The target is a bacterial protein containing a Phage-Barnase-EndoU-ColicinE5/D-RelE like nuclease 2 domain: MNDEPLIFIDHNGRKIRLTSERQNHILEHPEMLEQLNKIRETISSPEIVIATDADKTVHVYHRYYNTTPVTSKFLLVVVKMLDDDAFILTAFFSNRSKKGSILWQA

The starting binder is a nanobody (VHH) of 116 residues: EVQLVESGGGLVQPGRSLTLSCAASGFIFDFAVMGWYRQAPGKQRELVAAITSRRTAYADSVKGRFTISRDNAKNSIYLQMNSLRPEDTALYYCAAQRRNSFYVYWGQGTQVTVSS

The predicted pose of the binder on its target:
């Protein structure tokens, strides 16, 4: 049983954690079954990272996938960035990027 | 400890129906995300349908033809497969992801073959 937070390293070497509570939140979307491994890939190798207009401390990592369980082709991983902490709020598939400032682009 | 046992596969003609069952044990079933996957020879495994306590999701290729359901009293999920096509031929797997776990458990699979 894996109750501890998982640690992901993003494209810039920053540690981002995923708690069990946030895993459960993500899995309320049944199409995320077996897709949690894509979260690691999207954090480590995003195509675009955007700081949202509504909250500049919220960064959205985007990665394209040719094959997903749904019609939508991008995985969006929503991360809260604090001075000494970063953690995943949620993740979901979408065909639209978040609006905001581009922080990084592959 | 965790066991997922699929049944109900077989050889059927195109246009016919088939129901798959998956009986689960070894975890708290009510909180798990459950699903059906399939894999045809030489192809990647793909999600067919998934179900939580409140929501379902389907692959586009099966929407309107397949229905996933859940019976918490029997610790089971089902896949009703209508209007079967040769392209539905695959080994069908039951999958489960428990609450607070990154790990996905898999059954051994049940073969569905759609052929005239």
């Amino acid at each position: 049983m894996n109750d501890e937070p998982l640690i992901f390293i993003d494209h810039n070497g920053r540690k981002i954690r995923l708690t069990s509570e946030r895993q459960n939140h993500i899995l309320e979307h049944p199409e995320m079954l077996e897709q949690l491994n894509k979260i690691r890939e999207t954090i480590s190798s995003p195509e675009i990272v955007i700081a949202t207009d509504a909250d500049k401390t919220v960064h959205v990592y985007h990665r394209y996938y040719n094959t997903t369980p749904v019609t939508s082709k991008f995985l969006l991983v929503v991360v809260k960035m604090l001075d000494d902490d970063a953690f995943i709020l949620t993740a979901f598939f979408s065909n639209r990027s978040k609006k905001g400032s581009i922080l990084w682009q592959a | 400890e965790v066991q997922l046992v699929e049944s109900g596969g077989g050889l059927v003609q195109p246009g016919r129906s088939l129901t798959l069952s998956c009986a689960a044990s070894g975890f708290i079933f009510d909180f798990a995300v459950m699903g059906w996957y399939r894999q045809a020879p030489g192809k990647q495994r793909e999600l067919v349908a998934a179900i939580t306590s409140r929501r379902t999701a389907y692959a586009d290729s099966v929407k309107g033809r397949f229905t996933i359901s859940r019976d918490n009293a029997k610790n089971s999920i089902y896949l009703q497969m209508n209007s079967l096509r040769p392209e539905d031929t695959a080994l069908y797997y039951c999958a489960a992801q428990r609450r607070n776990s990154f790990y996905v458990y898999w059954g051994q699979g049940t073969q569905v073959t759609v052929s005239s």

The target site includes helical residues Ser20, Gln23, Asn24, Leu27, Glu28, Pro30, Glu31 and Leu36, strand residues Leu6 and Leu18, and loop residues Asn2, Asp3, Leu33, Glu34 and Pro69. Numbering is sequential along each chain and follows no antibody scheme. All structures and outcomes come from comparing computed models, and none is measured. Each mutant is judged against the baseline, the best design so far, beginning with a nanobody that has no reliable placement on the target.

What does Thr56→Val do in the binder's CDR2?

Prediction: It scores level with the baseline and is not kept. Valine replaces a hydroxyl with a methyl and only grazes target Pro30, apparently too little to matter.

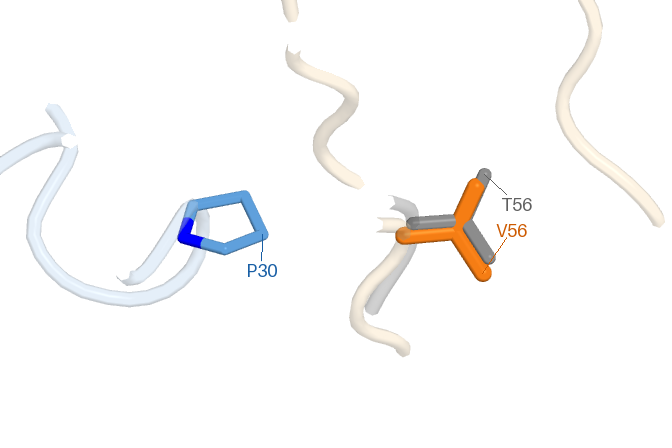
Thr56→Val near target Pro30, with the old side chain gray, the new one orange and the target residue blue. Throughout, dashed lines are the polar contacts of just the one model drawn; a bond that most other predictions lack is treated as absent in the text.

How does Ile28→Asp fare in CDR1?

Prediction: This mutant outperforms the start in silico and becomes the baseline. A carboxylate replaces a hydrophobic side chain, but binder Asp28 makes no consistent contact with the target, so contacts do not explain the gain.

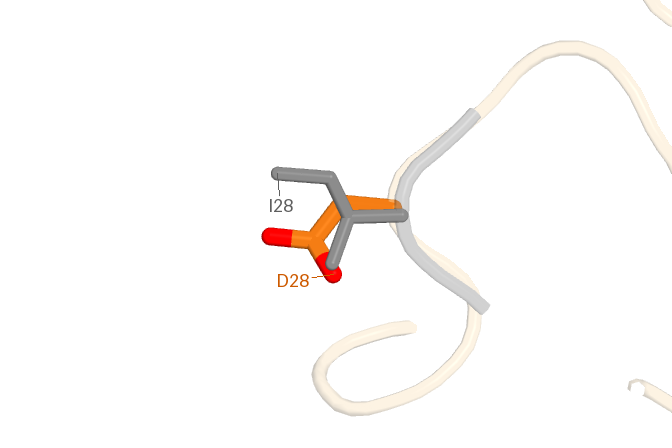
Ile28→Asp, with no target residue close enough to draw.

What follows from Phe102→Met in CDR3?

Prediction: The substitution is predicted to be tolerated, and the baseline stands. Phenylalanine lies against target Leu6, Leu18, Gln23, Leu36 and Asn37. Methionine keeps only Leu6 and Leu36, and binder Tyr37 loses its hold on target Glu34. A flexible hydrophobic chain seems an adequate stand-in for the ring.

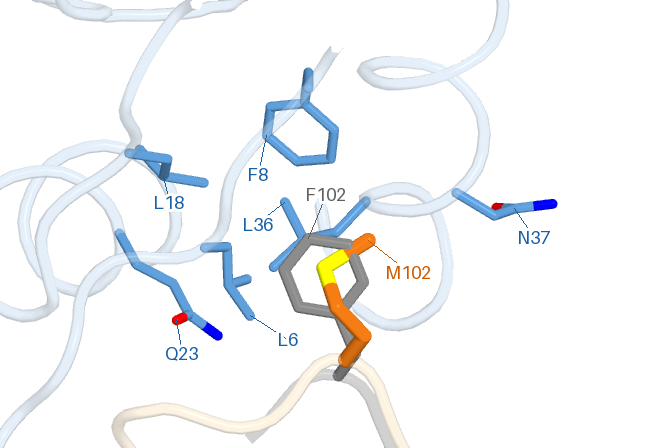
Phe102→Met among target Leu6, Leu18, Gln23, Leu36 and Asn37.

What is the effect of Arg98→Gly, also in CDR3?

Prediction: Predicted binding is about unchanged, so arginine stays. It has no regular partner, while glycine brushes target Leu27. Binder Val33 gains contact with target Pro30 and binder Asn100 hydrogen-bonds to target Ser20, without a net benefit.

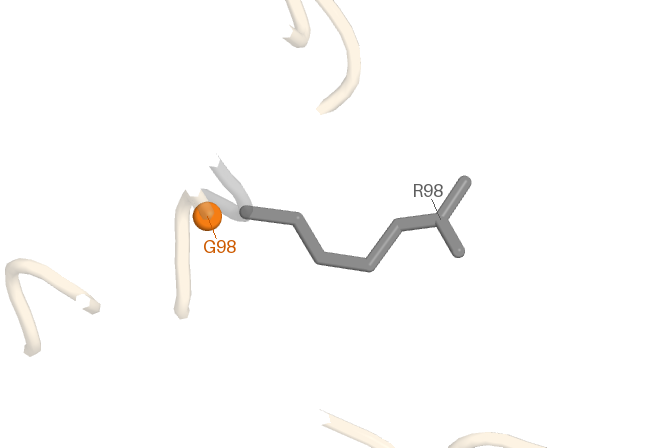
Arg98→Gly, with no target residue within drawing range.

How does Arg54→Asn in CDR2 compare?

Prediction: It scores alongside the baseline and is set aside. Neither side chain steadily engages the target, suggesting that this baseline does not rely on the positive charge.

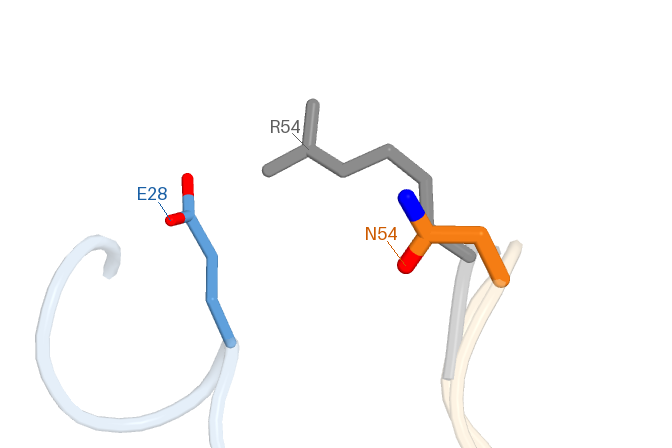
Arg54→Asn beside target Glu28.

What happens with Asp30→Ser in CDR1?

Prediction: Predicted affinity holds steady, and aspartate remains. Neither the acid nor the small hydroxyl side chain has a lasting target contact, which fits the neutral result.

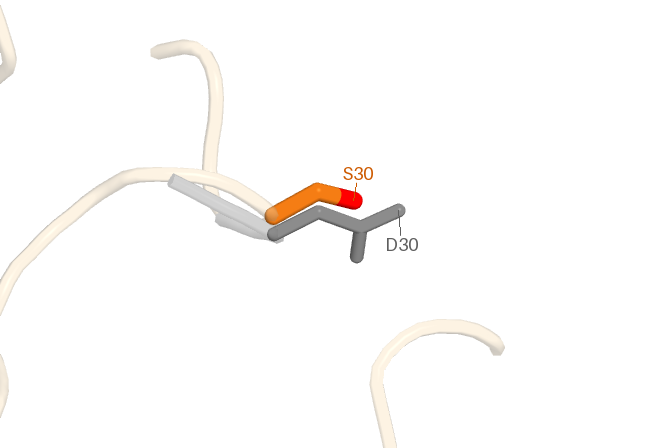
Asp30→Ser, with no target residue near enough to show.

What about Ala32→Glu in the same loop?

Prediction: The mutant scores below the baseline and is dropped. Alanine has no consistent contact, yet with glutamate the nanobody cannot be placed reliably. A larger, negative side chain may be unwelcome near target Glu28, though no contact establishes this.

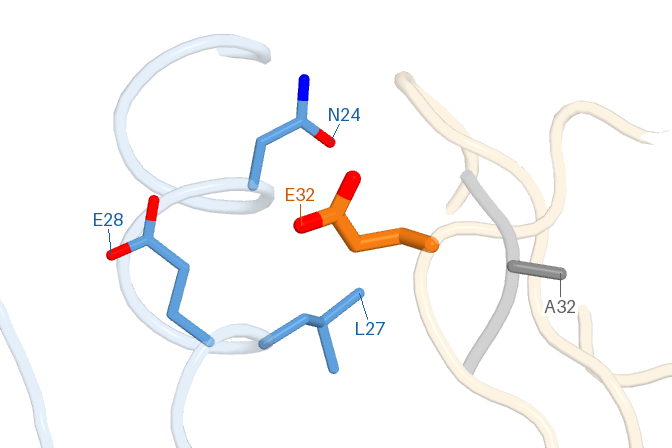
Ala32→Glu with target Asn24, Leu27 and Glu28.

What does Arg54→Lys do in CDR2?

Prediction: It is predicted to be tolerated, leaving the baseline as it is. Lysine preserves the charge and, like arginine and asparagine, finds no steady partner on the target.

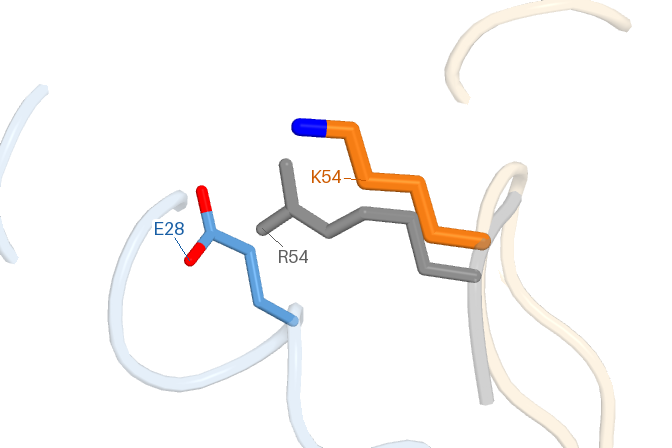
Arg54→Lys beside target Glu28.

How does Val104→His fare in CDR3?

Prediction: Predicted affinity falls sharply, and the mutant is discarded. Valine rests against target Glu34, whereas histidine leaves the complex without a dependable arrangement. The imidazole ring may be too bulky for this spot.

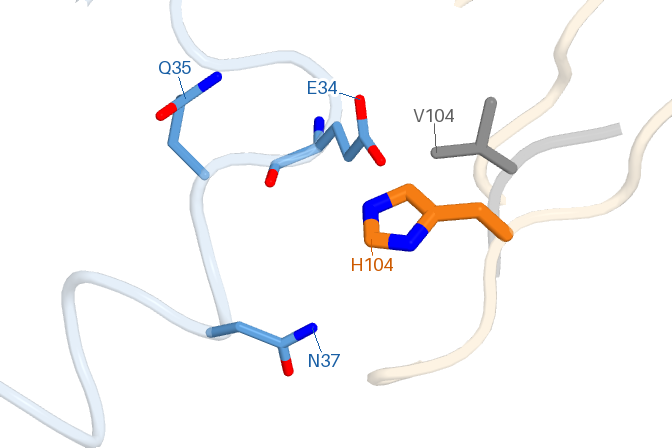
Val104→His with target Glu34, Gln35 and Asn37.

What comes of Arg54→His in CDR2?

Prediction: The mutant roughly matches the baseline and is not adopted. Histidine, like arginine, makes no stable target contact, and binder Phe102 loses touch with target Gln23 at no evident cost. Position 54 appears permissive in this baseline.

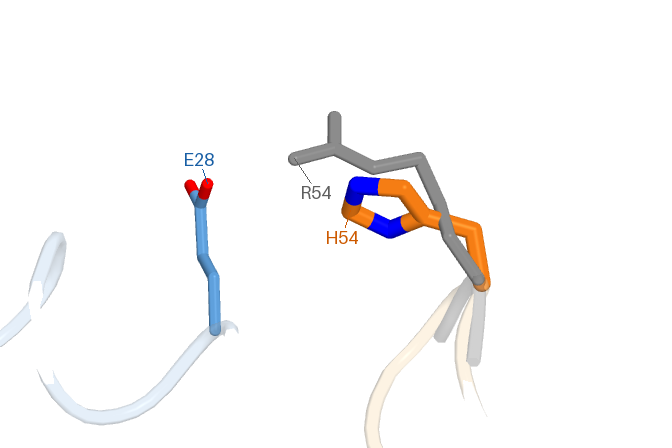
Arg54→His beside target Glu28.

What is the effect of Val104→Thr in CDR3?

Prediction: Predicted binding is improved, and the baseline becomes Ile28→Asp/Val104→Thr. Where valine only leans on target Glu34, threonine hydrogen-bonds to it. Offering a hydroxyl within valine's compact, branched shape plausibly suits this acid in a way the larger histidine cannot.

The wider interface shifts too. Binder Val33, Leu47 and Asp60 gain contact with target Pro30, Glu31 and Thr71, respectively. Target Glu34 gives up a hydrogen bond from binder Tyr37 and a salt bridge with binder Arg45, and binder Ala57 leaves target Pro30.

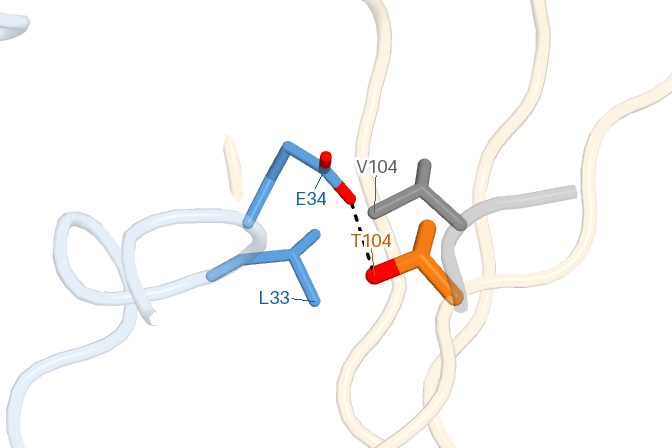
Val104→Thr with target Leu33 and Glu34.

What happens with Arg99→Asn in CDR3?

Prediction: It underperforms badly in silico, so arginine is retained. Arginine only skims target Asn24, yet the mutant has no trustworthy binding mode. So light a contact does not account for so large a loss.

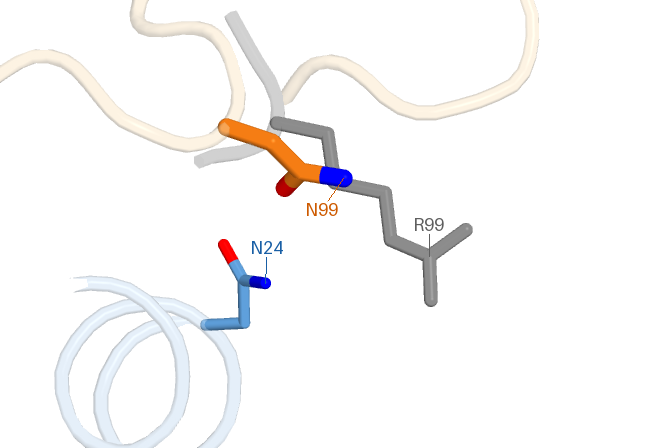
Arg99→Asn laid onto the earlier design's pose, near target Asn24.

How does Phe102→Glu in CDR3 compare?

Prediction: It scores far below the baseline and is rejected. In this baseline the ring nestles among target Leu6, Leu18, Thr19, Ser20, Gln23 and Leu36. Glutamate keeps only Leu6 and forms a salt bridge with target Arg40. Other contacts rearrange, with binder Gln97 reaching target Leu36 and binder Arg55 losing its hydrogen bond to target Glu28. Given the earlier tolerance of methionine, the likely problem is placing a charge against a leucine-rich patch.

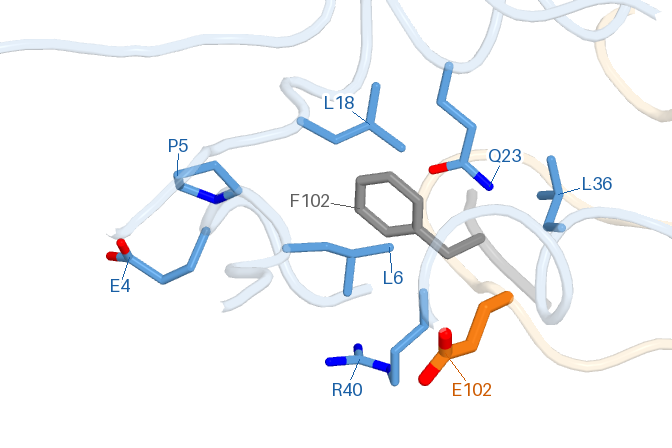
Phe102→Glu among target Leu6, Leu18, Gln23, Leu36 and Arg40.

What follows from Arg55→Glu in CDR2?

Prediction: Predicted binding is greatly reduced, and the baseline stands. Arginine hydrogen-bonds to the backbone of target Glu28 and lies against both Glu28 and Pro30, while glutamate retains only the proline contact. Its carboxylate cannot donate that bond and may be repelled by the target's acid. Amid other shifts, binder Val33, Gln97 and Phe102 lose contact with target Pro30, Leu33 and Leu18, respectively.

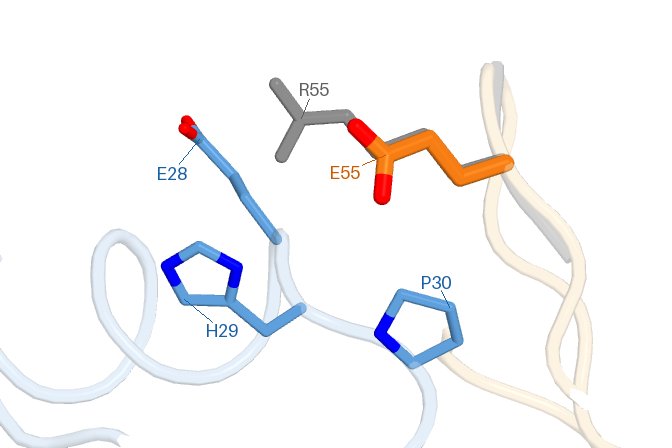
Arg55→Glu with target Glu28, His29 and Pro30.

What does Ala95→Trp do at the base of CDR3?

Prediction: The substitution is predicted to be severely damaging and is not kept. Alanine just reaches target Leu33, and with tryptophan no convincing complex emerges. There is probably no room for an indole ring here.

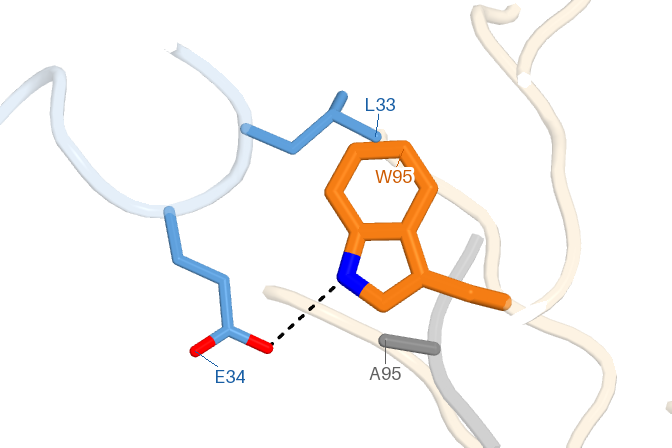
Ala95→Trp with target Leu33 and Glu34.

What about Tyr103→Ser in CDR3?

Prediction: Predicted affinity rises, and Ser103 joins the baseline. Tyrosine only grazes target Leu6, and serine has no steady contact of its own. Nearby, however, binder Asn100 gains a backbone-to-backbone hydrogen bond with target Asp3, binder Ser101 also bonds to Asp3, and binder Thr104 settles against target Glu34. Removing the ring may let the loop approach the target's N-terminus.

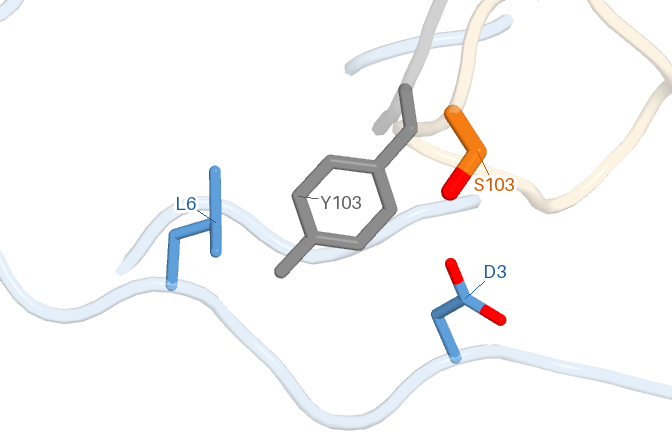
Tyr103→Ser with target Asp3 and Leu6.

How does Arg99→Ser fare in the same loop?

Prediction: This mutant scores far below the new baseline and is dropped. As with asparagine, a faint contact with target Asn24 gives way to an uncertain placement of the whole nanobody. Arginine may support the loop's shape or complement the acidic surface, but the contacts leave the cause open.

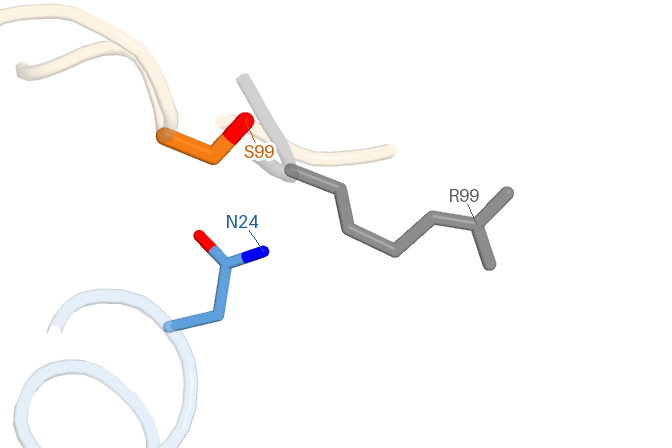
Arg99→Ser near target Asn24.

What comes of Gln97→Ala in CDR3?

Prediction: Predicted affinity falls steeply, so glutamine stays. It presses against target Leu27 and Leu33, which alanine scarcely reaches. Binder Asn100 also loses its hydrogen bonds to target Asn2 and Asp3, and new contacts with target Ser20, Gln23 and Ile26 do not compensate. Glutamine's length seems to matter for covering the leucines.

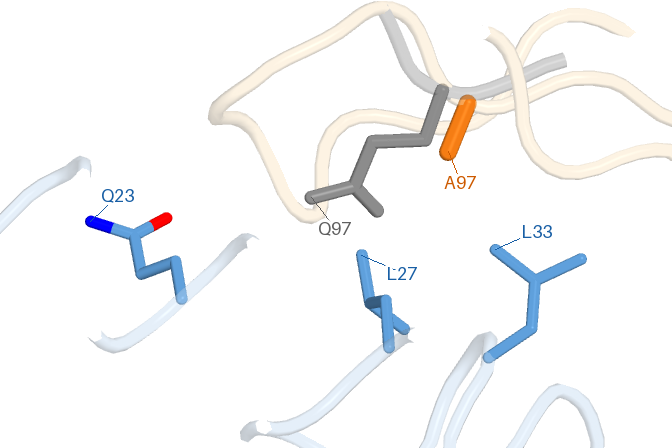
Gln97→Ala with target Gln23, Leu27 and Leu33.

The best design overall is Ile28→Asp/Tyr103→Ser/Val104→Thr, which scores far above the start and has a confidently predicted interface: EVQLVESGGGLVQPGRSLTLSCAASGFDFDFAVMGWYRQAPGKQRELVAAITSRRTAYADSVKGRFTISRDNAKNSIYLQMNSLRPEDTALYYCAAQRRNSFSTYWGQGTQVTVSS

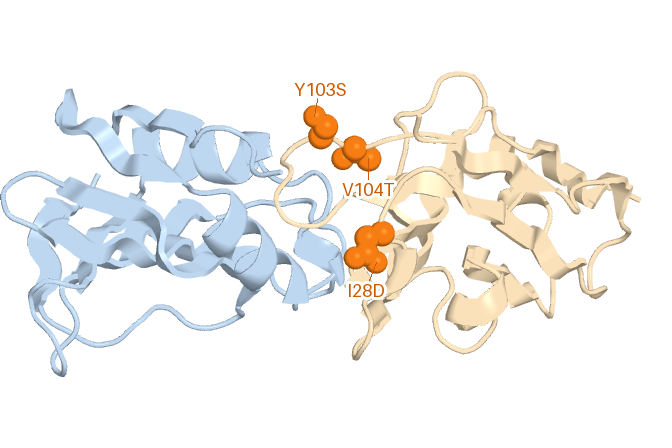
The final complex, with the target pale blue, the binder pale orange and the side chains that differ from the start as orange spheres.

For this target, the predictions favor an interface led by CDR3. Binder position 102 suits a large hydrophobic side chain, phenylalanine or methionine, against target Leu6 and Leu36. Position 97 benefits from glutamine's reach over target Leu27 and Leu33, and position 104 from threonine, a compact hydrogen-bond donor to target Glu34. A small serine at 103 accompanies bonds from binder Asn100 and Ser101 to target Asp3. Binder Arg99 and Asp28 are also favored, for reasons the contacts do not reveal.

In CDR2, the models favor Arg55 as a donor to the backbone of target Glu28. Binder Arg54 forms a salt bridge with that glutamate in the final design, although it is replaceable in an earlier baseline. Untested binder positions add modelled support: Val33, Ala50 and Thr52 surround target Pro30, framework Tyr37 and Trp106 meet target Glu34, and Leu47 lies against target Glu31 and Pro69.

The predictions argue against glutamate at binder positions 32, 55 and 102, bulky rings at 95 and 104, and shortening Gln97 or Arg99.